Target, a putative 3-methyladenine DNA glycosylase (possibly one domain of it): MKMNLSRNFYERDPANVAQELLGKVLIHSENKKILKGKIVETEAYYGIDDPASRASNKKTKINKIMWEKAGTILVYMVHGNWLFNVTTQPKNTPGAVLIRATEPLDGIKTMKKRREKEKITELSSGPGKLTQAFGINSEYHGTDLITSEKIFISNTEKEEKFDIETSHRIGVTKDLDRELRFFISNNKHVS

Starting minibinder: QSYADALGLTPEELEELEALIEEYYEEVRRRGGVSDDDAAAASQRLFFALLASDDFEEKFRRLRR

A model of the two together, with the target as the first chain:
Amino acid sequence: MKMNLSRNFYERDPANVAQELLGKVLIHSENKKILKGKIVETEAYYGIDDPASRASNKKTKINKIMWEKAGTILVYMVHGNWLFNVTTQPKNTPGAVLIRATEPLDGIKTMKKRREKEKITELSSGPGKLTQAFGINSEYHGTDLITSEKIFISNTEKEEKFDIETSHRIGVTKDLDRELRFFISNNKHVS
Amino acid sequence: QSYADALGLTPEELEELEALIEEYYEEVRRRGGVSDDDAAAASQRLFFALLASDDFEEKFRRLRR
Repeated sequence: MKMNLSRNFYERDPANVAQELLGKVLIHSENKKILKGKIVETEAYYGIDDPASRASNKKTKINKIMWEKAGTILVYMVHGNWLFNVTTQPKNTPGAVLIRATEPLDGIKTMKKRREKEKITELSSGPGKLTQAFGINSEYHGTDLITSEKIFISNTEKEEKFDIETSHRIGVTKDLDRELRFFISNNKHVS
Repeated sequence: QSYADALGLTPEELEELEALIEEYYEEVRRRGGVSDDDAAAASQRLFFALLASDDFEEKFRRLRR
């Protein structure tokens, strides 16, 4: 009974993966505890073609060390915030999705303790909030989501209907041509 | 293998790059209206863009000084 999403799911255009990750479940199994959260907000990265630093579709020369095969966890920390990304392209091709928010589904007591918050909507409604709630740090960098039993993303057992909204990415001072932030409409856990 | 090695950087180069990213983070926060989380995500976008650049070495030197 394999719950992990396949390599083919991840090995696609970053914006497509970002949208299709909405409604999937992030699972972290640790020390007999299971933490689960429904992914409700994502953000796509193309790297070289990122509007924040480049405006062209130039062919890229990539840093092969960083861009692991699709479905690999890429974790980076800025100012004390661990940020959870998933690679989406063939090895050595820039492309990733940032998980920005989840709706807590399981392990809520642990999440409240880690976050020091009582309201469920304050647990994982932001990119640094969810990593703190789930206990994600550099230890997980390079983990293969297809084969891992400790941390992975799966389909839900119950199908849900929801609308997807898009917007430009948050924190950008320049106008963007594409909307690369995706989220579930009317979900209170969206950051 | 260290995180710096995975990125093709010396530890010193990674430290310098991270300092520049922190300066960018502070600028985004200084503008107002952007949470700590969102400023961190914006800063990561810059980090990824620089590492994916076809002239990474030249851009990295520019960011240092």

All structures and binding effects here are predicted by computation, and none has been measured.

## Trial 1

Here's the takeaway for A6R+R45E+S53T: predicted binding deteriorates sharply. No reliable pose emerges, so only the old contacts offer clues. The binder's Arg45, in helix 3, forms a salt bridge with the target's Glu43, and a glutamate there would plausibly be repelled. Binder positions 6 and 53 have little or no contact to lose. The starting design remains the template.

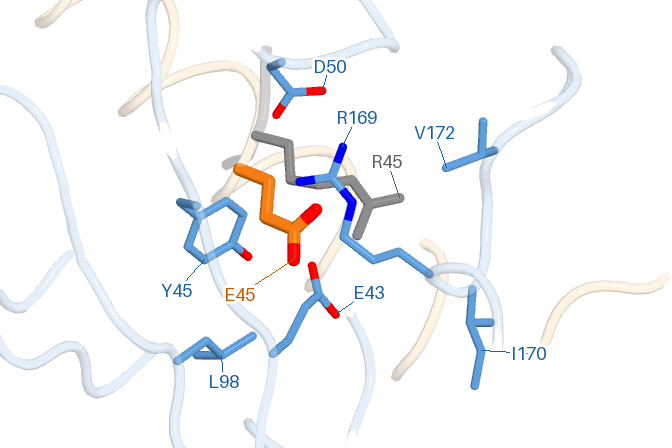
R45E overlaid on the earlier pose near target Glu43 and Arg169, with the old side chain gray, the new one orange and target residues blue. These views use one predicted model apiece and draw its polar contacts as dashes; some don't hold up in repeat predictions, and the text doesn't count them.

## Trial 2

With A6P+D37S+A41E in place, the target is predicted to be engaged far worse than by the template, with no dependable pose. The binder's Asp37 normally rests against the target's Gly126 to Gly128, while its Ala41 just brushes Leu83 and Leu98. Glutamate may be too large and polar for that spot, and proline could also disrupt helix 1. The edits are dropped.

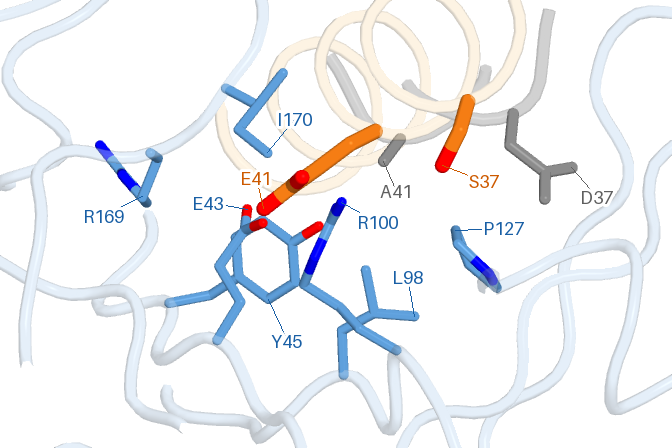
D37S+A41E overlaid on the earlier pose, with target Leu98, Arg100 and Pro127.

## Trial 3

Carrying I21T+S43G+Q44M, the binder is expected to attach more firmly. In helix 2, position 21 moves from the target's Val78 to Tyr76, where threonine both packs and hydrogen-bonds. In helix 3, Met44 gives up glutamine's hydrogen bond to target Asn85 but lies against Tyr76, Leu83 and Asn85, while binder Gly43 only grazes Val78. A flexible, nonpolar side chain probably suits these largely hydrophobic strands, although no edit is isolated. This variant becomes the template.

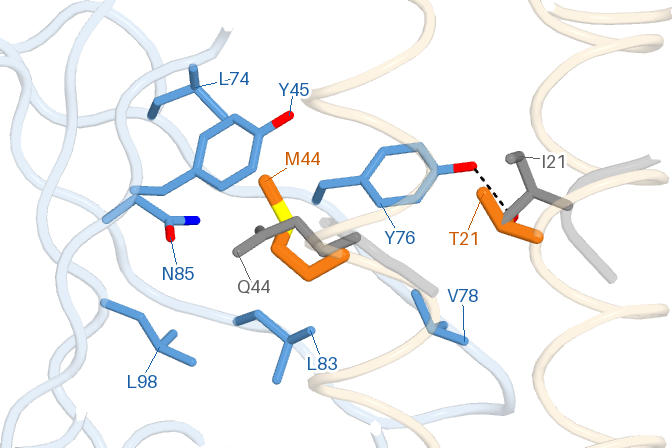
Q44M+I21T beside target Tyr76, Val78, Leu83 and Asn85.

## Trial 4

In this binder, L7F+A52T+L63W leaves predicted binding essentially unaltered. Phe7 in helix 1 keeps leucine's contact with target His141 and reaches Met66 and Leu74 as well. Binder Thr52 trades target Ile48 for Trp67 and Pro94, and binder Trp63 finds no steady partner. The added contacts bring no net gain, so the template stays.

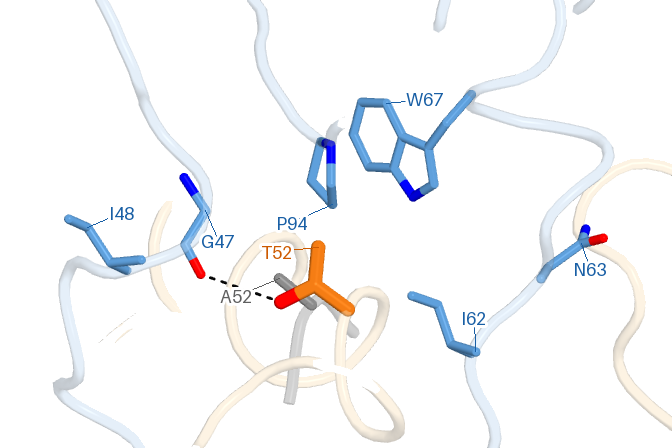
A52T among target Gly47, Ile48, Trp67 and Pro94.

## Trial 5

Following G8K+R31N+M44F, modelled binding is reduced. Phe44 retains methionine's partners on the target and adds Tyr45 and Leu74. Binder Lys8 now rests on target Ile65, and binder position 31 remains marginal. The contacts alone do not explain the decline: a rigid ring may fit less comfortably than methionine, or the binder's loop may need its flexible Gly8. The template keeps both.

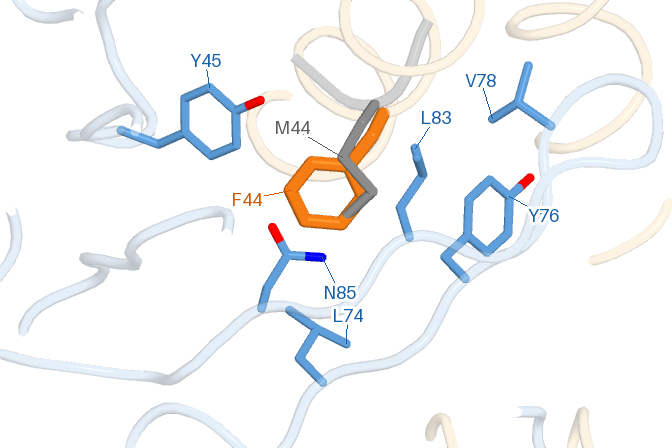
M44F against target Tyr45, Leu74, Tyr76 and Leu83.

## Trial 6

With Y3E+F47L+A49F, this binder is predicted to grip the target worse. Its Tyr3 hydrogen-bonds to the backbone of target Val75 and packs against Ser138 and His141, whereas Glu3 holds nothing steadily. Binder Leu47 still meets target Tyr76, but Phe49 loses alanine's backbone hydrogen bond to target Tyr45. The binder's Glu18 and Thr21 also let go of Tyr76, suggesting that helices 1 and 2 both loosen. Nothing is carried forward.

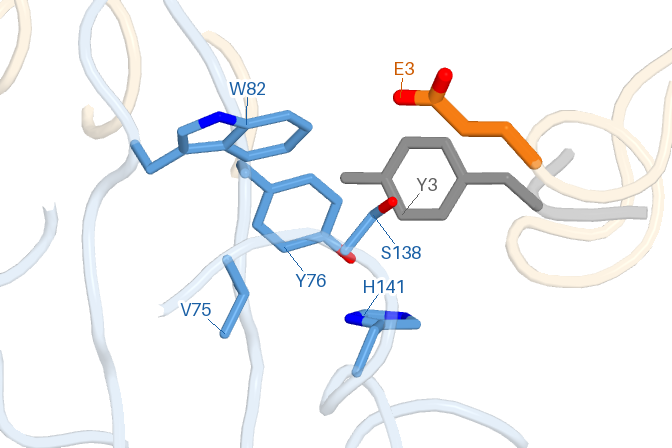
Y3E near target Val75, Ser138 and His141.

## Trial 7

The takeaway for L9R+D36H+D54N is that computed binding deteriorates greatly. Binder Leu9 packs on target Ile62, which the charged Arg9 hardly reaches. His36 lacks aspartate's hydrogen bond to target Asn81, and the neighboring binder Asp37 slips from target Gly126 and Gly128. Binder position 54 only skims target Thr60 either way. The losses near 9 and 36 seem the likelier causes, and the template stands.

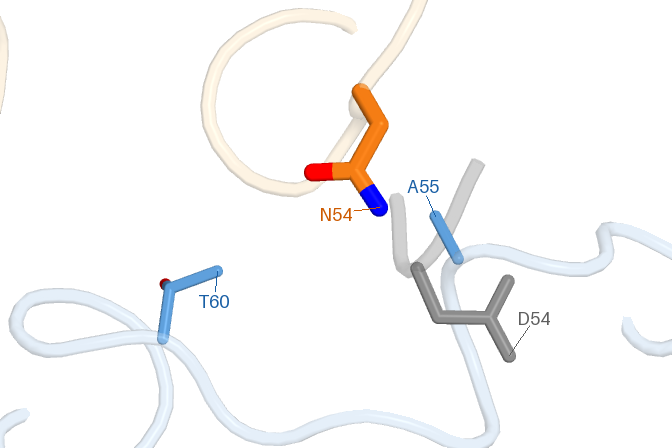
D54N near target Ala55 and Thr60, with the old binder overlaid on the new pose.

## Trial 8

With R31K+D38P+A52T in place, predicted engagement is far worse than the template's, and no credible pose is found. A52T was tolerated in trial 4, and R31K is a conservative change at the fringe, so suspicion falls on D38P. It removes the binder's salt bridge to target Arg100 and puts a proline into helix 3. The variant is set aside.

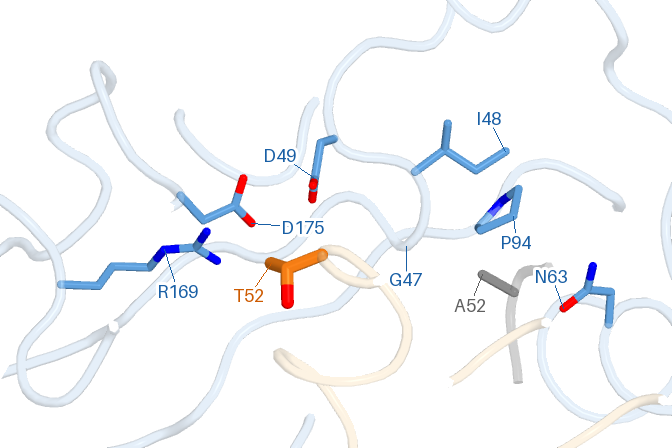
A52T overlaid on the earlier pose, with target Gly47, Ile48 and Pro94.

## Trial 9

Carrying L7E+T21D+R31M, the binder is predicted to attach much less firmly, and its placement is uncertain. In the template, Leu7 packs on target His141 and Thr21 on target Tyr76, while Arg31 contributes little contact. Acids at 7 and 21 would press charges against these rings, probably at a high cost in shed water. The template is unchanged.

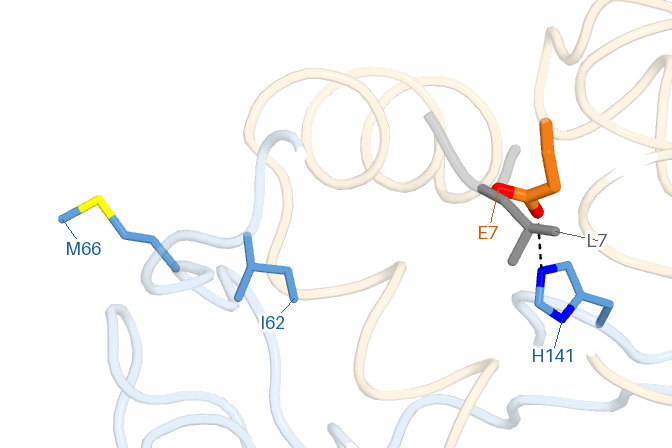
L7E near target Ile62, Met66 and His141.

## Trial 10

In this binder, E22D+Y25F+R45A boosts predicted binding, and the pose shifts. Binder Arg45 pairs with target Glu43 but also sits close to the positive Arg100 and Arg169. Ala45 sheds both the attraction and the repulsion and simply packs on target Tyr45. In helix 2, Asp22 hydrogen-bonds to the backbone of target His79, and Phe25 keeps tyrosine's contacts with Val78 and His79.

The binder's Leu17 and Glu18 gain backbone hydrogen bonds to target Tyr76, while its Asp36 loses the bond to Asn81. Removing the arginine may let the binder settle better, but the edits share the credit. This is the new template.

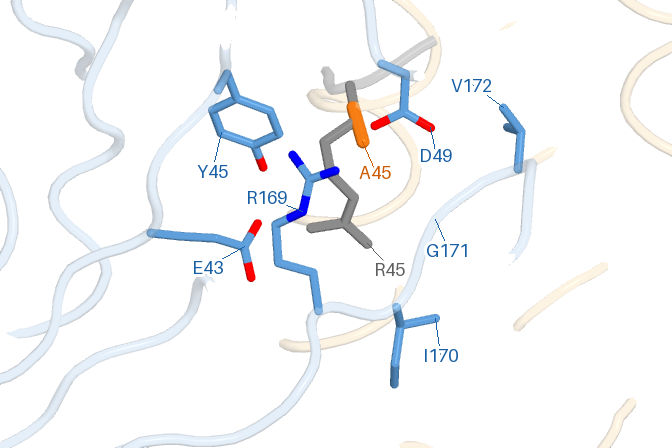
R45A beside target Glu43, Tyr45 and Arg169.

## Trial 11

Following L17E+F48M+K59Q, binding is predicted to fall steeply, and the pose moves. Binder Phe48 sits among the target's Tyr45, Trp67, Leu74, Asn85 and Ala96; Met48 picks up Met66 but loses Trp67 and Asn85. Binder Glu17 keeps the backbone hydrogen bond to target Tyr76 without leucine's packing, and binder position 59 is peripheral. Poorer hydrophobic fit at 17, 48 or both is a reasonable inference. The edits are discarded.

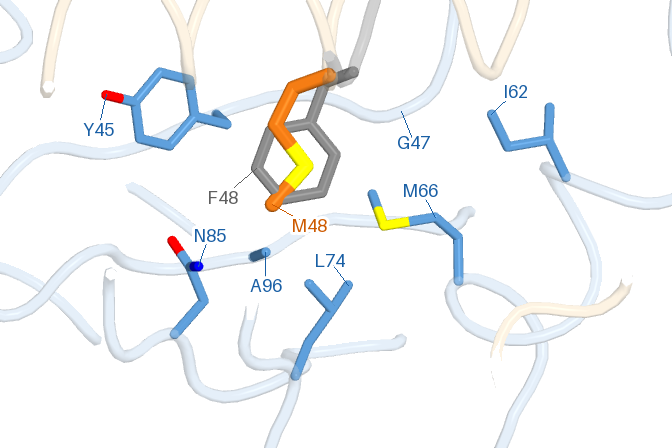
F48M among target Tyr45, Met66, Leu74 and Asn85.

## Trial 12

With E13Q+E18Q+G32L, the modelled binder grips the target worse. Neutralizing its Glu13 removes a salt bridge to target Lys61, the most visible loss. Binder Gln18 meets target Tyr76 just as glutamate does. Leu32 makes no lasting target contact, though replacing a glycine could strain the binder's loop. The template is retained.

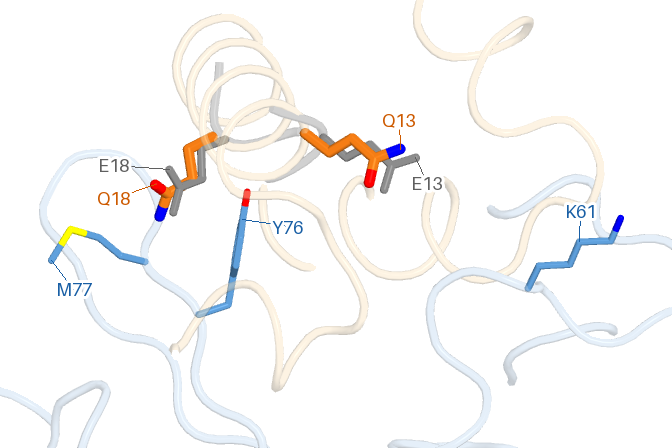
E18Q+E13Q with target Lys61, Tyr76 and Met77.

## Trial 13

For L7F+R30E+L63W, the takeaway is that predicted binding holds about steady. Binder Phe7 spreads across target Met66, Leu74, Tyr76 and His141, and binder Trp63 adds target Ala52 to its contact with Val172. Position 30 stays off the interface. Meanwhile, binder Tyr3 and Leu51 lose target Trp82 and Ile62, respectively, so gains and losses may cancel. The template stays.

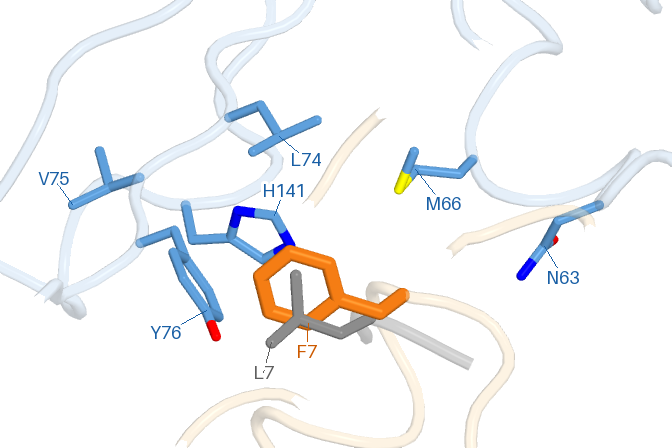
L7F against target Met66, Leu74, Tyr76 and His141.

## Trial 14

With D22E+A45I+F48M in place, the target is expected to be engaged far worse than by the template. Binder Met48 keeps only target Tyr45 from phenylalanine's pocket, adding Met66. Ile45 extends to target Arg169 and Val172, and Glu22 bonds to target His79 while binder Glu26 loses that partner. F48M has now accompanied two large predicted losses, which implicates the missing ring without isolating it. None of these edits is kept.

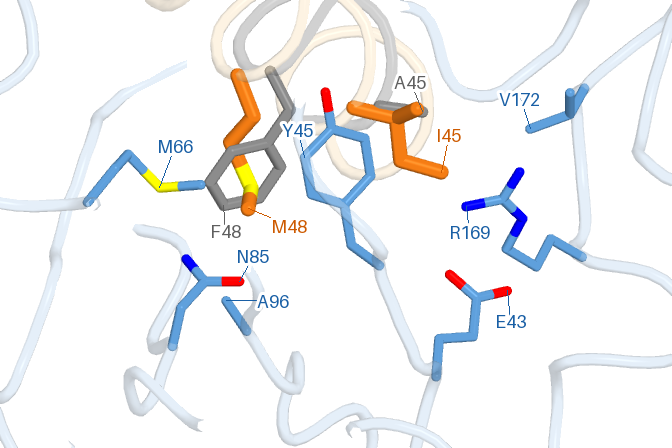
F48M+A45I with target Tyr45, Met66, Arg169 and Val172.

## Trial 15

Carrying L7F+E18Q+L63W, the binder should attach with roughly equal firmness, according to the prediction. Its Phe7 again covers more of the target while its Tyr3 loses Trp82, and its Trp63 touches target Asp49 and Val172. Gln18 preserves the contacts with target Tyr76. The charge at 18 therefore looks dispensable, which points to E13Q or G32L as the cause in trial 12. The template is unchanged.

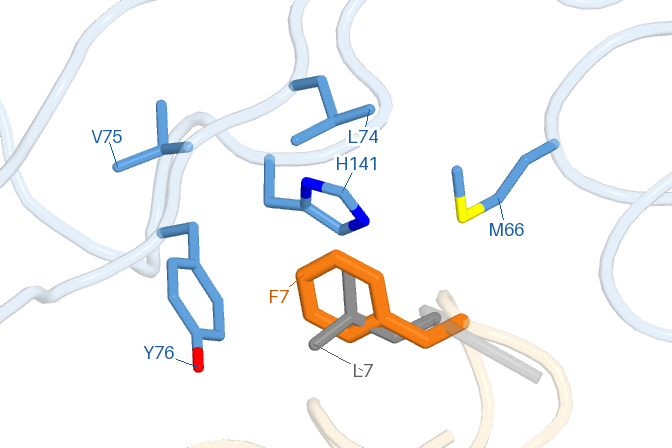
L7F beside target Met66, Leu74, Tyr76 and His141.

## Trial 16

In this binder, L9I+D37R+D38Q greatly reduces predicted binding and leaves no trustworthy pose. The template's Asp37 and Asp38 form salt bridges with target Lys129 and Arg100, respectively. The edits reverse one charge and erase the other opposite a positive patch, a likelier explanation than the mild change at binder position 9. Both aspartates stay.

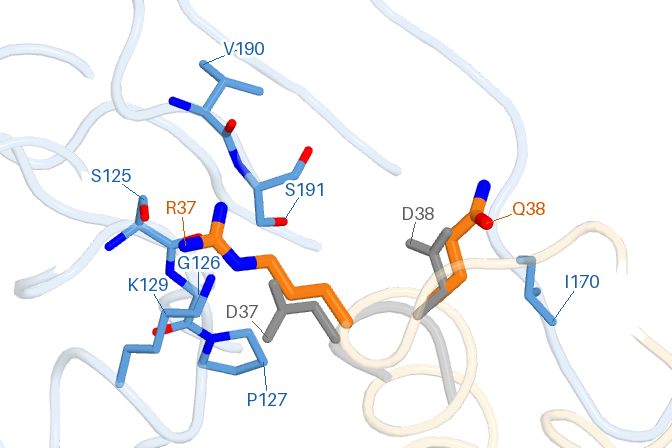
D37R+D38Q overlaid on the earlier pose, near target Pro127, Lys129 and Ile170.

## Trial 17

Following G8M+D22H+F47W, predicted binding is much reduced, and the binder cannot be placed reliably. Its Phe47 normally fits against target Met66, Leu74 and Tyr76, where tryptophan may be too bulky. His22 could disturb the bond to the backbone of target His79, and Met8 removes a loop glycine. These possibilities cannot be separated, and the template stands.

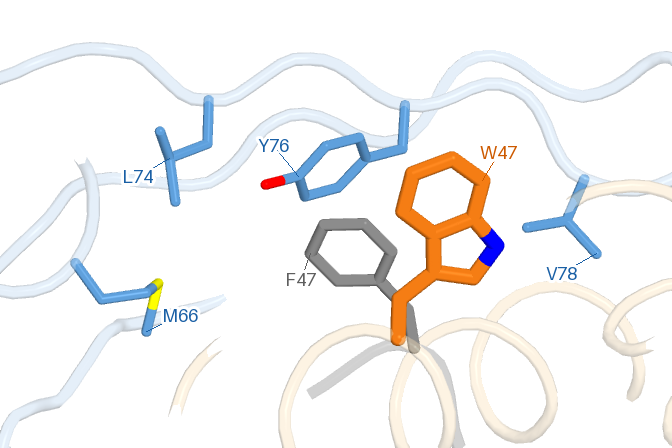
F47W among target Met66, Leu74, Tyr76 and Val78.

## What this target wants

The best design is that of trial 10, carrying I21T+E22D+Y25F+S43G+Q44M+R45A. It is predicted to bind far better than the start, with a confidently modelled interface.

Final sequence: QSYADALGLTPEELEELEALTDEYFEEVRRRGGVSDDDAAAAGMALFFALLASDDFEEKFRRLRR

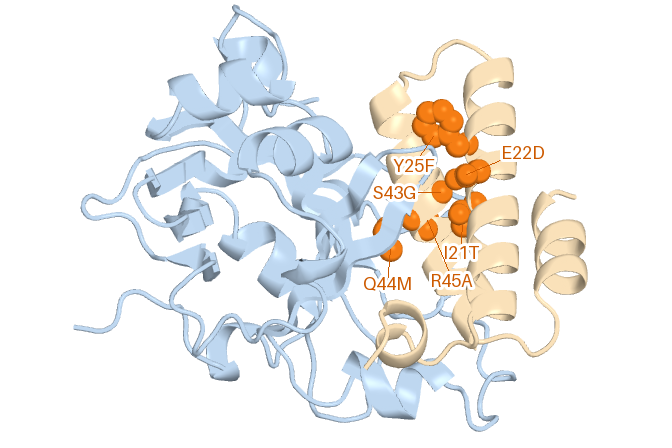
The final complex, with the target pale blue, the binder pale orange and side chains that differ from the start as orange spheres.

The predictions favor a nonpolar face on binder helix 3, with methionine at 44 and phenylalanines at 47 and 48, covering the target's Tyr45, Leu74, Tyr76 and Leu83. A small residue appears to suit binder position 45, where the target presents both charges. Around target Tyr76, the favored binder offers Leu17 for packing and Thr21 for packing and hydrogen bonding. Its Asp22, Phe25 and Glu26 hold target His79, and its Tyr3 and a hydrophobic residue at 7 meet target His141.

The predictions also favor acids facing the target's basic residues: binder Glu13 opposite Lys61, Asp37 opposite Lys129 and Asp38 opposite Arg100. They argue against acids at binder positions 3, 7, 17, 21 and 45, prolines within helices, methionine at 48, and larger rings at 44 or 47. Extra bulk at 7 and 63 brings no predicted benefit. Because the edits came in groups, each single-position preference remains an inference.